# Side-chain changes in a minibinder against a Nonomuraea WXG100 protein

The target was a WXG100 family type VII secretion target from Nonomuraea. Its binding site was a largely helical surface of aromatic and aliphatic residues, bordered by charged side chains and a loop. No experiments were used: all structures and binding effects were computational predictions.

Target sequence: MGEFVGIDPHGADQLLRQMEASKDILGRTRHGLEAAIAEAGASWTGQQGVSAMHRSWAFLDDTQRDLKWRIDTLKQMVPSSGNGLLSGVFTFASETEAARQGKADATGITGALKQHEIETSVESWRKVTAATAATKAKLNDPAYAAALLASLGPDRFRALFLHWMRDFRPNCSRRGRRHLVR

Starting binder: MSSSRKLSEKELNEELERFERVFASLRQSRNPRKSLRQARELAETIKNVIEDNPEVLKKNPKLARRFYLLSWKVMLYYQDLMEEIEEEEEEE

Computed backbone of the complex, before any changes:
């Protein structure tokens, strides 16, 4: 199930810019403090300040990435009206959860494909196609898609594709001799 | 003896954009059997481009991901059409 989210894109863009400006200030101040400590021969008090600035920078960076992920995801869901709220149903609560689900689904597809390579039955193939079909509603999330494809990998993707091509027979080469219809 | 088609990163981006347009167009067709044939042809073409350009795609994983994702979407669309056609044949 999903979570409905509405974001004012202009307000969110302004917040992203403010976060970037704050990161810049923290980065320059930290860099200046490090240089001063090096010139003075180090101070225990200066090192605590450097560490606190780095932690603050990292928090802003993490928060900024999450907000960018939400904005980018909503923009992919909604045809742009340009001036209104971006709104949509988020499949995942976070980028991390989206990536975790991508990995999990890749594992499930891999397992179904390996079982089909053993059984070579209509039922085992239907399990492969059901596992791949379950990805459809999630593919618009870029973190999900990246994790799914990276976890599957090129070799397993190629194997799946080859089974897809073999198990969905081309119409022009269909042989009807064993099917006594009509 | 047949040689692979080697494309630059720019040429691969142009091919990807073309494939995206072809996929959009075939989804607008009202003829499921025509769309099925076109989707299969597109999927095979994308696969060949991926396999012919492993070094460029290895160096640009974001571009490679876009190719694989498009191929995935085409395969899902093909599966949906095949199920639709099988359903019609069973109901007859």
């Amino acid at each position: 199930m999903g979570e409905f989210v509405g974001i004012d894109p202009h307000g969110a863009d302004q917040l992203l810019r403010q976060m970037e400006a704050s990161k810049d200030i923290l980065g320059r101040t930290r860099h200046g403090l490090e240089a001063a400590i090096a010139e003075a021969g180090a101070s225990w008090t200066g090192q605590q300040g450097v560490s606190a600035m780095h932690r603050s920078w990292a928090f802003l960076d993490d928060t900024q990435r999450d907000l960018k992920w939400r904005i980018d995801t909503l923009k992919q869901m909604v045809p742009s009206s340009g001036n209104g709220l971006l709104s949509g149903v988020f499949t995942f609560a976070s980028e991390t959860e989206a990536a975790r689900q991508g990995k999990a689904d890749a594992t499930g597809i891999t397992g179904a494909l390996k079982q089909h390579e053993i059984e070579t039955s209509v039922e085992s193939w239907r399990k492969v196609t059901a596992a791949t079909a379950a990805t459809k509603a999630k593919l618009n999330d870029p973190a999900y898609a990246a994790a799914l494809l990276a976890s599957l990998g090129p070799d397993r993707f190629r194997a799946l594709f080859l089974h897809w091509m073999r198990d969905f027979r081309p119409n022009c080469s269909r042989r009807g001799r064993r099917h006594l219809v009509r | 003896m047949s040689s692979s088609r080697k494309l630059s990163e720019k040429e691969l981006n142009e091919e990807l954009e073309r494939f995206e347009r072809v996929f959009a167009s075939l989804r607008q067709s009202r003829n499921p059997r025509k769309s099925l044939r076109q989707a299969r042809e597109l999927a095979e073409t994308i696969k060949n481009v991926i396999e012919d350009n492993p070094e460029v795609l290895k160096k640009n994983p974001k571009l490679a991901r876009r190719f694989y994702l498009l191929s995935w979407k085409v395969m899902l669309y093909y599966q949906d059409l095949m199920e639709e056609i099988e359903e019609e044949e069973e109901e007859e």

The 92-residue binder faced the site with helix 2 (including positions 36–51) and helix 4 (including 62–85). Below, residues numbered above 100 belong to the target and all others to the binder. Each variant was built on and compared with the baseline, the best design up to that point.

## R40E/P54M/Y68F

Binder Arg40 hydrogen-bonded to the backbone of target Met165 and Phe168, Tyr68 lay against Leu149 and Phe157, and Pro54 had no stable contact. Under these changes, the interface was predicted to become much weaker. Phe68 kept its partners and Met54 found none, but Glu40 only rested on Met165, the binder shifted, and Gln79 lost its hydrogen bond to Thr132. The lost bonds may have contributed.

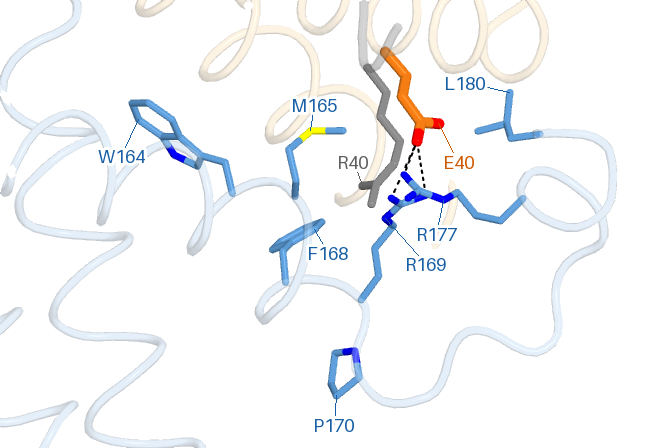
R40E is shown near target Met165 and Phe168, with the old side chain gray, the new one orange and target residues blue. Only one of the repeated predictions is pictured each time, with dashes for its possible hydrogen bonds; the text goes by what most predictions agree on, which may be fewer bonds.

## R40E/E44P/L76V

Arg40 and Glu44 both contacted Met165, while Leu76 touched Thr132 and Lys136. The predicted effect was to reduce binding. Glu40 and Pro44 merely grazed the target, and the shorter Val76 kept only Lys136. Proline, which lacks a backbone NH, may also have disturbed helix 2.

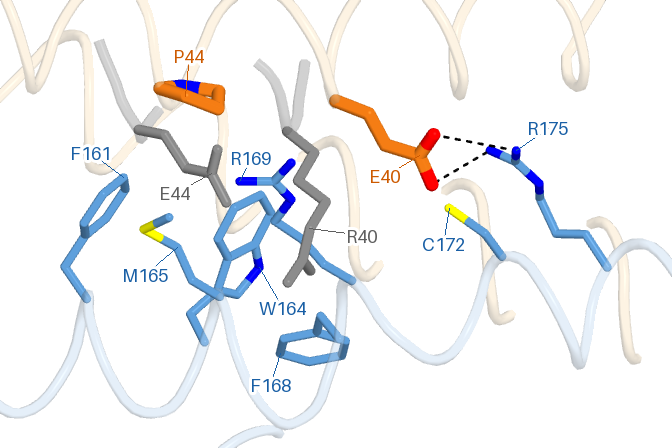
R40E/E44P is shown near target Phe161, Met165 and Arg169.

## L69Q/Y78F/Q79M

Leu69 contacted Leu139 and Ala145. Tyr78 and Gln79 lay against Trp164 and Phe168, with Gln79 also reaching Thr129 and Thr132. In predicted binding, the variant was far inferior to the baseline. The binder shifted: Gln69 bonded to the Leu139 backbone, Phe78 touched Met165 and Phe168, and Met79 retained only Trp164. A polar group in a nonpolar patch and reduced contact at 79 were plausible costs.

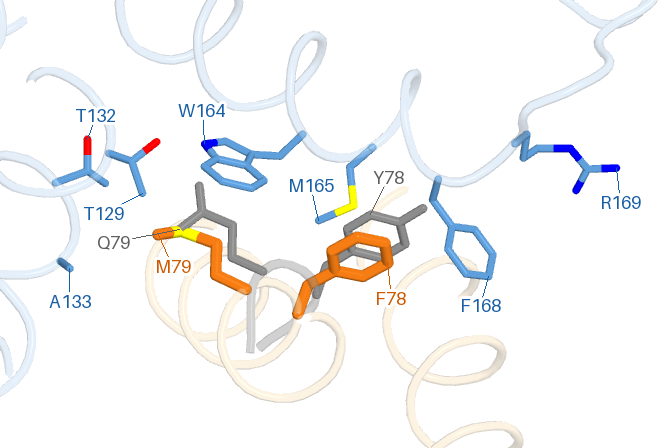
Q79M/Y78F is shown near target Thr132, Trp164 and Phe168.

## R40K/E44K/Y68F

Arg40 and Glu44 flanked Met165, and Tyr68 touched Leu149 and Phe157. Given these changes, the binder was expected to bind worse. The nonpolar contacts persisted, but Lys40 did not reproduce arginine's backbone bonds. Added positive charge may also have suited this arginine-rich part of the target poorly.

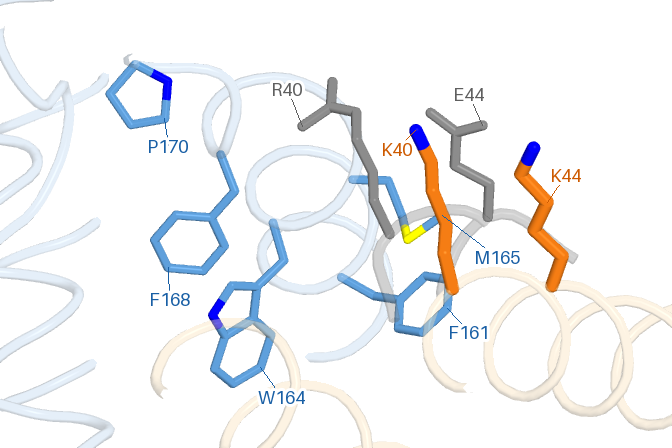
R40K/E44K is shown near target Met165 and Phe168.

## L36Y/Q79R

Leu36 had no stable contact, whereas Gln79 bonded to Thr132 and touched Thr129, Trp164 and Phe168. The pair weakened predicted binding. Tyr36 stayed unengaged, Arg79 kept only Trp164, and both Tyr78 and Met82 lost Phe168. The long, charged arginine probably fitted this aromatic patch poorly.

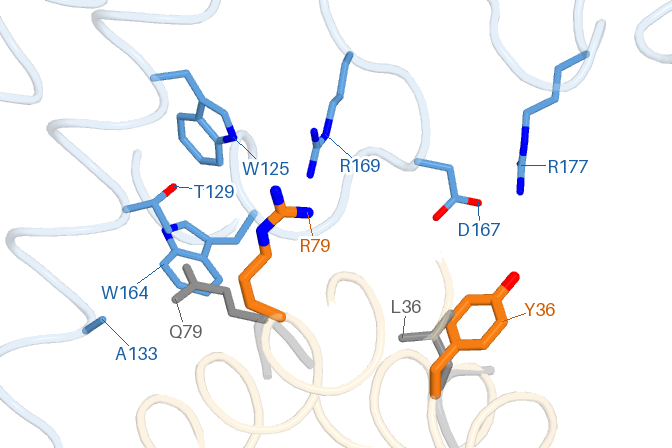
Q79R/L36Y is shown near target Thr129 and Trp164.

## R40M/A43F/E51D

Arg40 bonded to the target backbone, Ala43 sat against Phe161 and Trp164, and Glu51 formed a salt bridge with Arg158. Computationally, this variant bound less favorably than the baseline. Asp51 preserved the bridge, and Met40 and Phe43 both touched Met165. The added bulk apparently did not offset the lost backbone bonds.

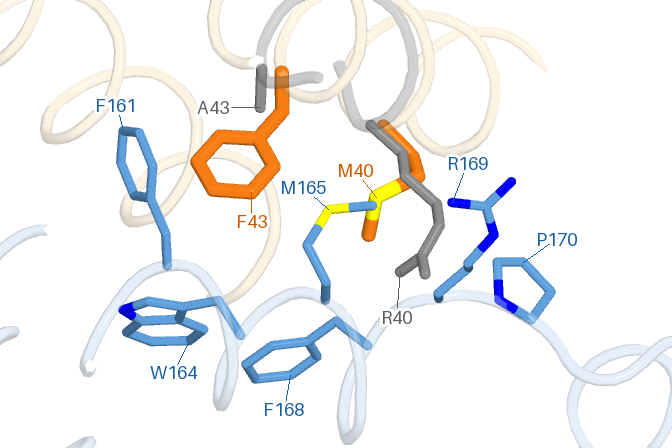
R40M/A43F is shown near target Phe161, Trp164 and Met165.

## L36Y/Y68F

Leu36 lacked a steady partner, and Tyr68 rested on Leu149 and Phe157. With both replaced, the modelled interface became weaker. Tyr36 brushed Phe168, while Phe68 exchanged Leu149 for Pro154. These small differences did not clearly explain the result.

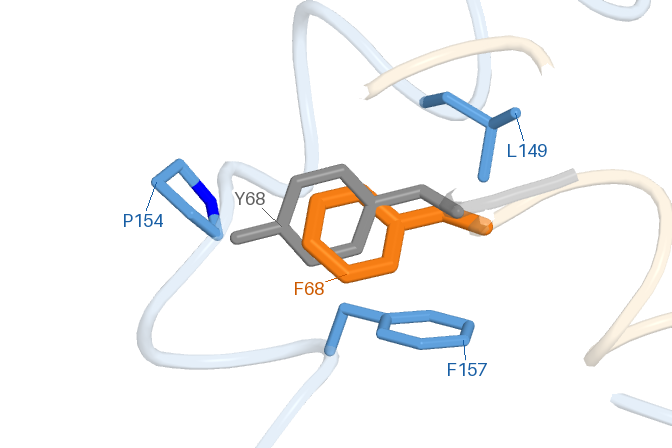
Y68F is shown near target Leu149, Pro154 and Phe157.

## S2N/R40L/A43G

Ser2 lay in a loop without stable target contact, Arg40 bonded to the target backbone, and Ala43 touched Phe161 and Trp164. The changes reduced predicted binding. Asn2 remained unengaged, Leu40 made only nonpolar contact with Met165 and Phe168, and Gly43 scarcely reached the target. Glycine probably cost both packing and helix stability.

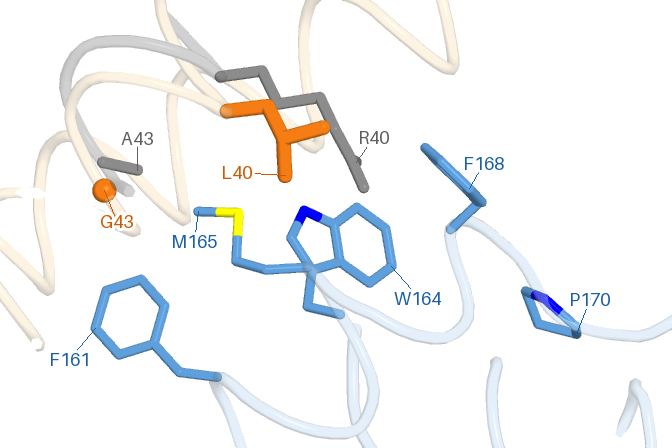
R40L/A43G is shown near target Phe161, Met165 and Phe168.

## L36Y/R40E/E44W

Leu36 had no lasting contact, while Arg40 and Glu44 shared Met165. In predicted binding, this variant was superior, and it became the baseline. Trp44 covered both Phe161 and Met165, and Gln79 gained a bond to the Thr129 backbone. Tyr36 remained unengaged and Glu40 lacked arginine's backbone bonds, which were therefore dispensable here. The broad indole on a nonpolar surface was the likeliest benefit, although it was not tested alone.

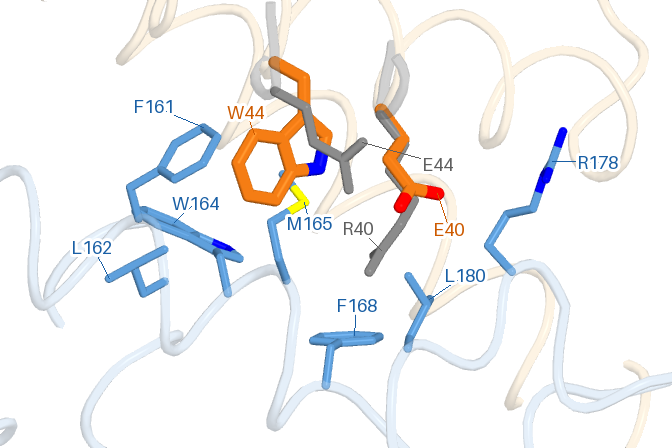
R40E/E44W is shown near target Phe161 and Met165.

## K62I/A64Y/Y68F

Lys62 and Ala64 had no stable contacts, and Tyr68 touched Leu149 and Phe157. Given these changes, the binder was expected to bind far worse. Phe68 kept both partners, Ile62 found none and Tyr64 skimmed Pro154. Further along helix 4, Leu76 lost Thr132 and Gln79 lost Thr129, suggesting poorer seating of the helix.

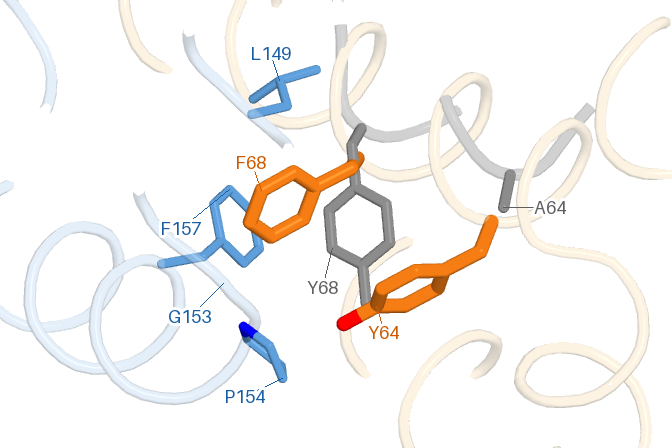
Y68F/A64Y is shown near target Leu149, Pro154 and Phe157.

## E40L/K47A

Glu40 touched Met165, and Lys47 lay on Phe161, close to the like charge of Arg158. The pair greatly weakened predicted binding. Leu40 and Ala47 kept those nonpolar partners, but Trp44 lost Phe161 and Gln79 its bond to Thr129. Alanine removed the repulsion yet may have been too short to support the surrounding packing.

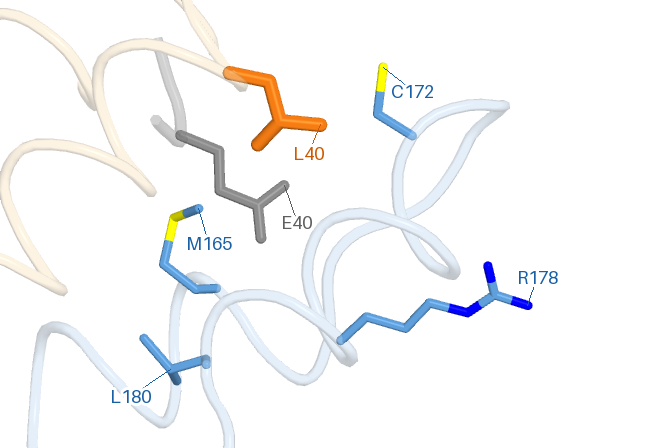
E40L is shown near target Met165.

## W44S/E51W/W72L

Trp44 covered Phe161 and Met165, and Glu51 paired with Arg158. Trp72 filled a pocket lined by Ile109, Thr132, Leu139, Leu148, Leu152, Phe157 and Leu160, and hydrogen-bonded to Thr135. Computationally, the variant bound far less favorably. The binder shifted, Ser44 hardly reached Met165, Trp51 lay on Arg158 and Leu162 without a salt bridge, and Leu72 retained only Leu139 and Phe157. Underfilling the pocket was probably a major cost.

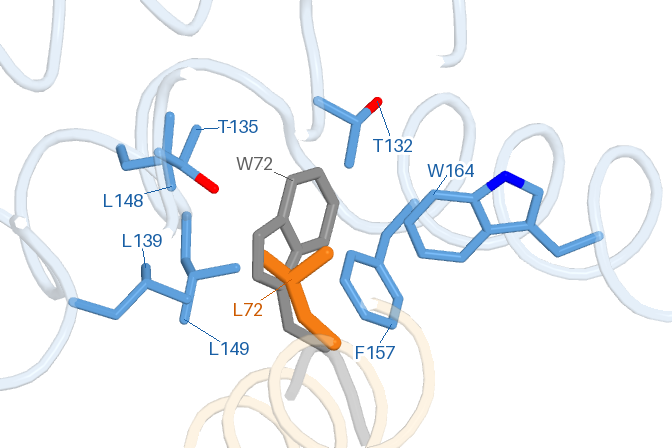
W72L is shown near target Thr135, Leu139, Leu148 and Phe157.

## K47W/M75V/I85Y

Lys47 touched Phe161, Met75 touched Phe161 and Trp164, and Ile85 grazed Cys172. Under these changes, the predicted interface became weaker. Trp47 spread across Phe157, Arg158, Phe161 and Leu162, Val75 kept its partners, and Tyr85 had none. However, the binder moved, separating Glu40 from Met165 and Gln79 from Thr129, perhaps because tryptophan was too bulky at 47.

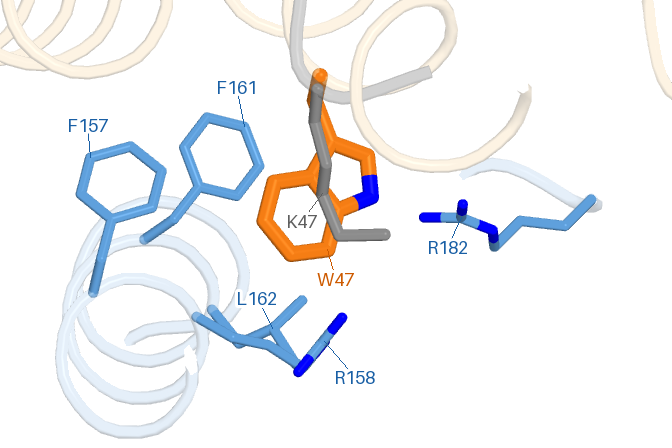
K47W is shown near target Phe157, Arg158, Phe161 and Leu162.

## A43P/Y68H/Y78L

Ala43 touched Phe161, Tyr68 touched Leu149 and Phe157, and Tyr78 now only brushed Trp164. The computed effect was to reduce binding. Pro43 added Met165, Leu78 reached Phe168 and Glu41 paired with Arg178, but His68 lost Leu149 and Glu40 lost Met165. A proline within the helix and a smaller, more polar ring at 68 were likely liabilities.

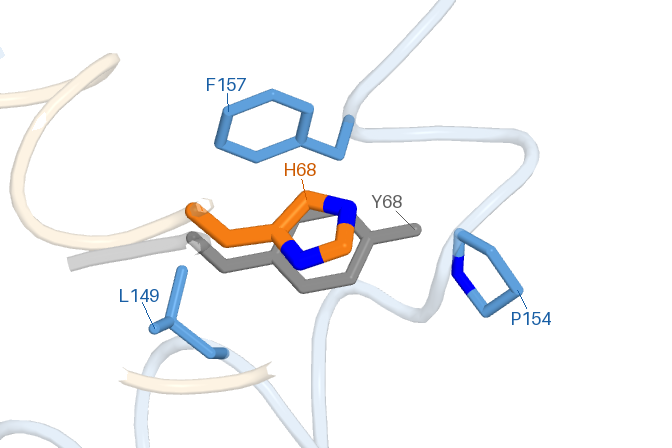
Y68H is shown near target Leu149 and Phe157.

## K47M/E51D/M82Y

Lys47 lay on Phe161 near Arg158, Glu51 paired with that arginine, and Met82 touched Phe168. The variant was superior in predicted binding and became the baseline. Met47 contacted Phe157 and Phe161, Asp51 kept the salt bridge, and Tyr82 reached Phe168 and Arg169. Tyr36 gained a bond to the Phe168 backbone, although Gln79 lost its bond to Thr132. Methionine plausibly preserved lysine's reach without its repulsion, while tyrosine covered more of the target loop.

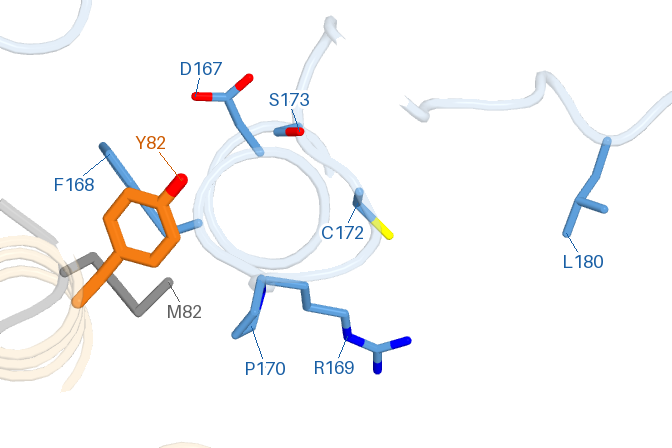
M82Y is shown near target Phe168, Arg169 and Pro170.

## A64Y/R65T

Ala64 had no stable contact, and Arg65 rested on Ala146. Given this pair, the binder was expected to bind better, and both changes were retained. Tyr64 lay against Leu149 and Pro154 and bonded to the Leu149 backbone, while Thr65 kept Ala146. Tyr68 gained Pro154 and Leu69 gained Leu149. Since A64Y had made little contact alongside K62I/Y68F, its apparent value probably depended on its neighbors.

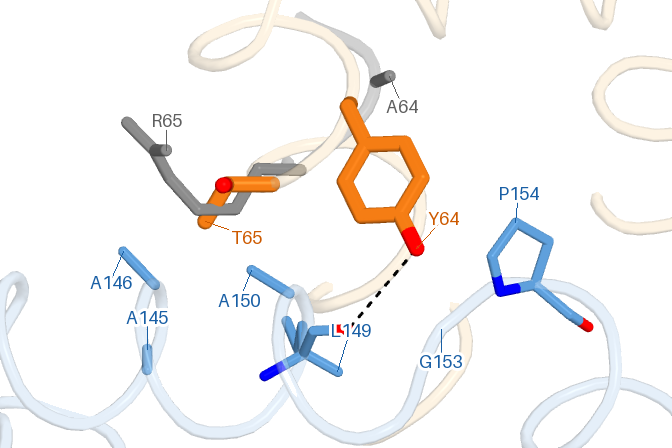
A64Y/R65T is shown near target Ala146, Leu149 and Pro154.

## W44F/D51E/Y82K

Trp44 by now covered Phe161, Leu162 and Met165, Asp51 paired with Arg158, and Tyr82 lay along Phe168, Arg169 and Pro170. These changes weakened predicted binding. Glu51 kept the bridge, but Phe44 lost Leu162, Lys82 had no stable contact, and Tyr36 and Tyr64 lost their backbone bonds. Reduced aromatic coverage was a likely cause.

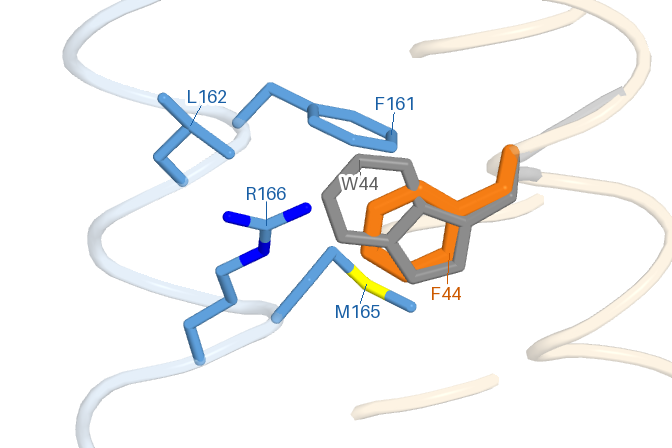
W44F is shown near target Phe161, Leu162 and Met165.

## Final design

The best design carried L36Y/R40E/E44W/K47M/E51D/A64Y/R65T/M82Y. It was predicted to bind far better than the starting binder, with a confidently modelled interface.

Final sequence: MSSSRKLSEKELNEELERFERVFASLRQSRNPRKSYRQAEELAWTIMNVIDDNPEVLKKNPKLYTRFYLLSWKVMLYYQDLYEEIEEEEEEE

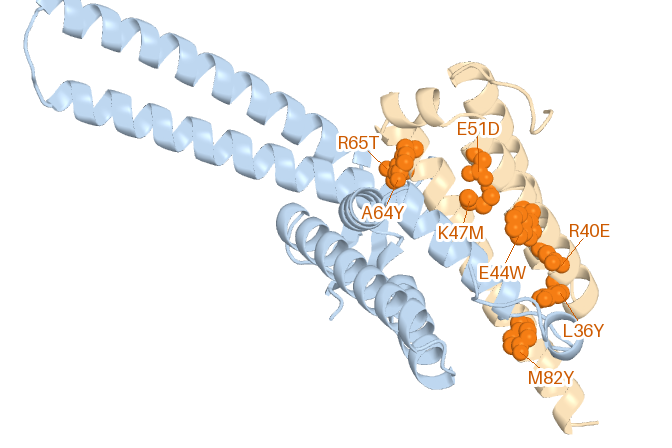
The final complex is shown with the target pale blue, the binder pale orange and side chains that differ from the start as orange spheres.

## What the predictions favored

The predictions favored a nonpolar core with well-placed polar groups, though no change was tested alone. On helix 4, Trp72 filled the pocket and bonded to Thr135, supported by Leu69, Met75 and Leu76. Tyrosines at 64 and 68 covered Leu149 and Pro154, while Tyr78, Gln79 and Tyr82 gathered around Phe168.

On helix 2, the preferred residues were a small alanine at 43, a broad tryptophan at 44 and a flexible, uncharged methionine at 47, all against Phe161, with Tyr36 bonding to the Phe168 backbone. Acidic side chains met the target's positive charges: Glu40 with Arg169, Asp51 with Arg158 and Asp80 with Lys136.

The predictions disfavored variants with proline or glycine in helix 2, shrinkage of Trp44 or Trp72, alanine or tryptophan at 47, replacement of Tyr68 or Gln79, or positive charge introduced at 44 or 82.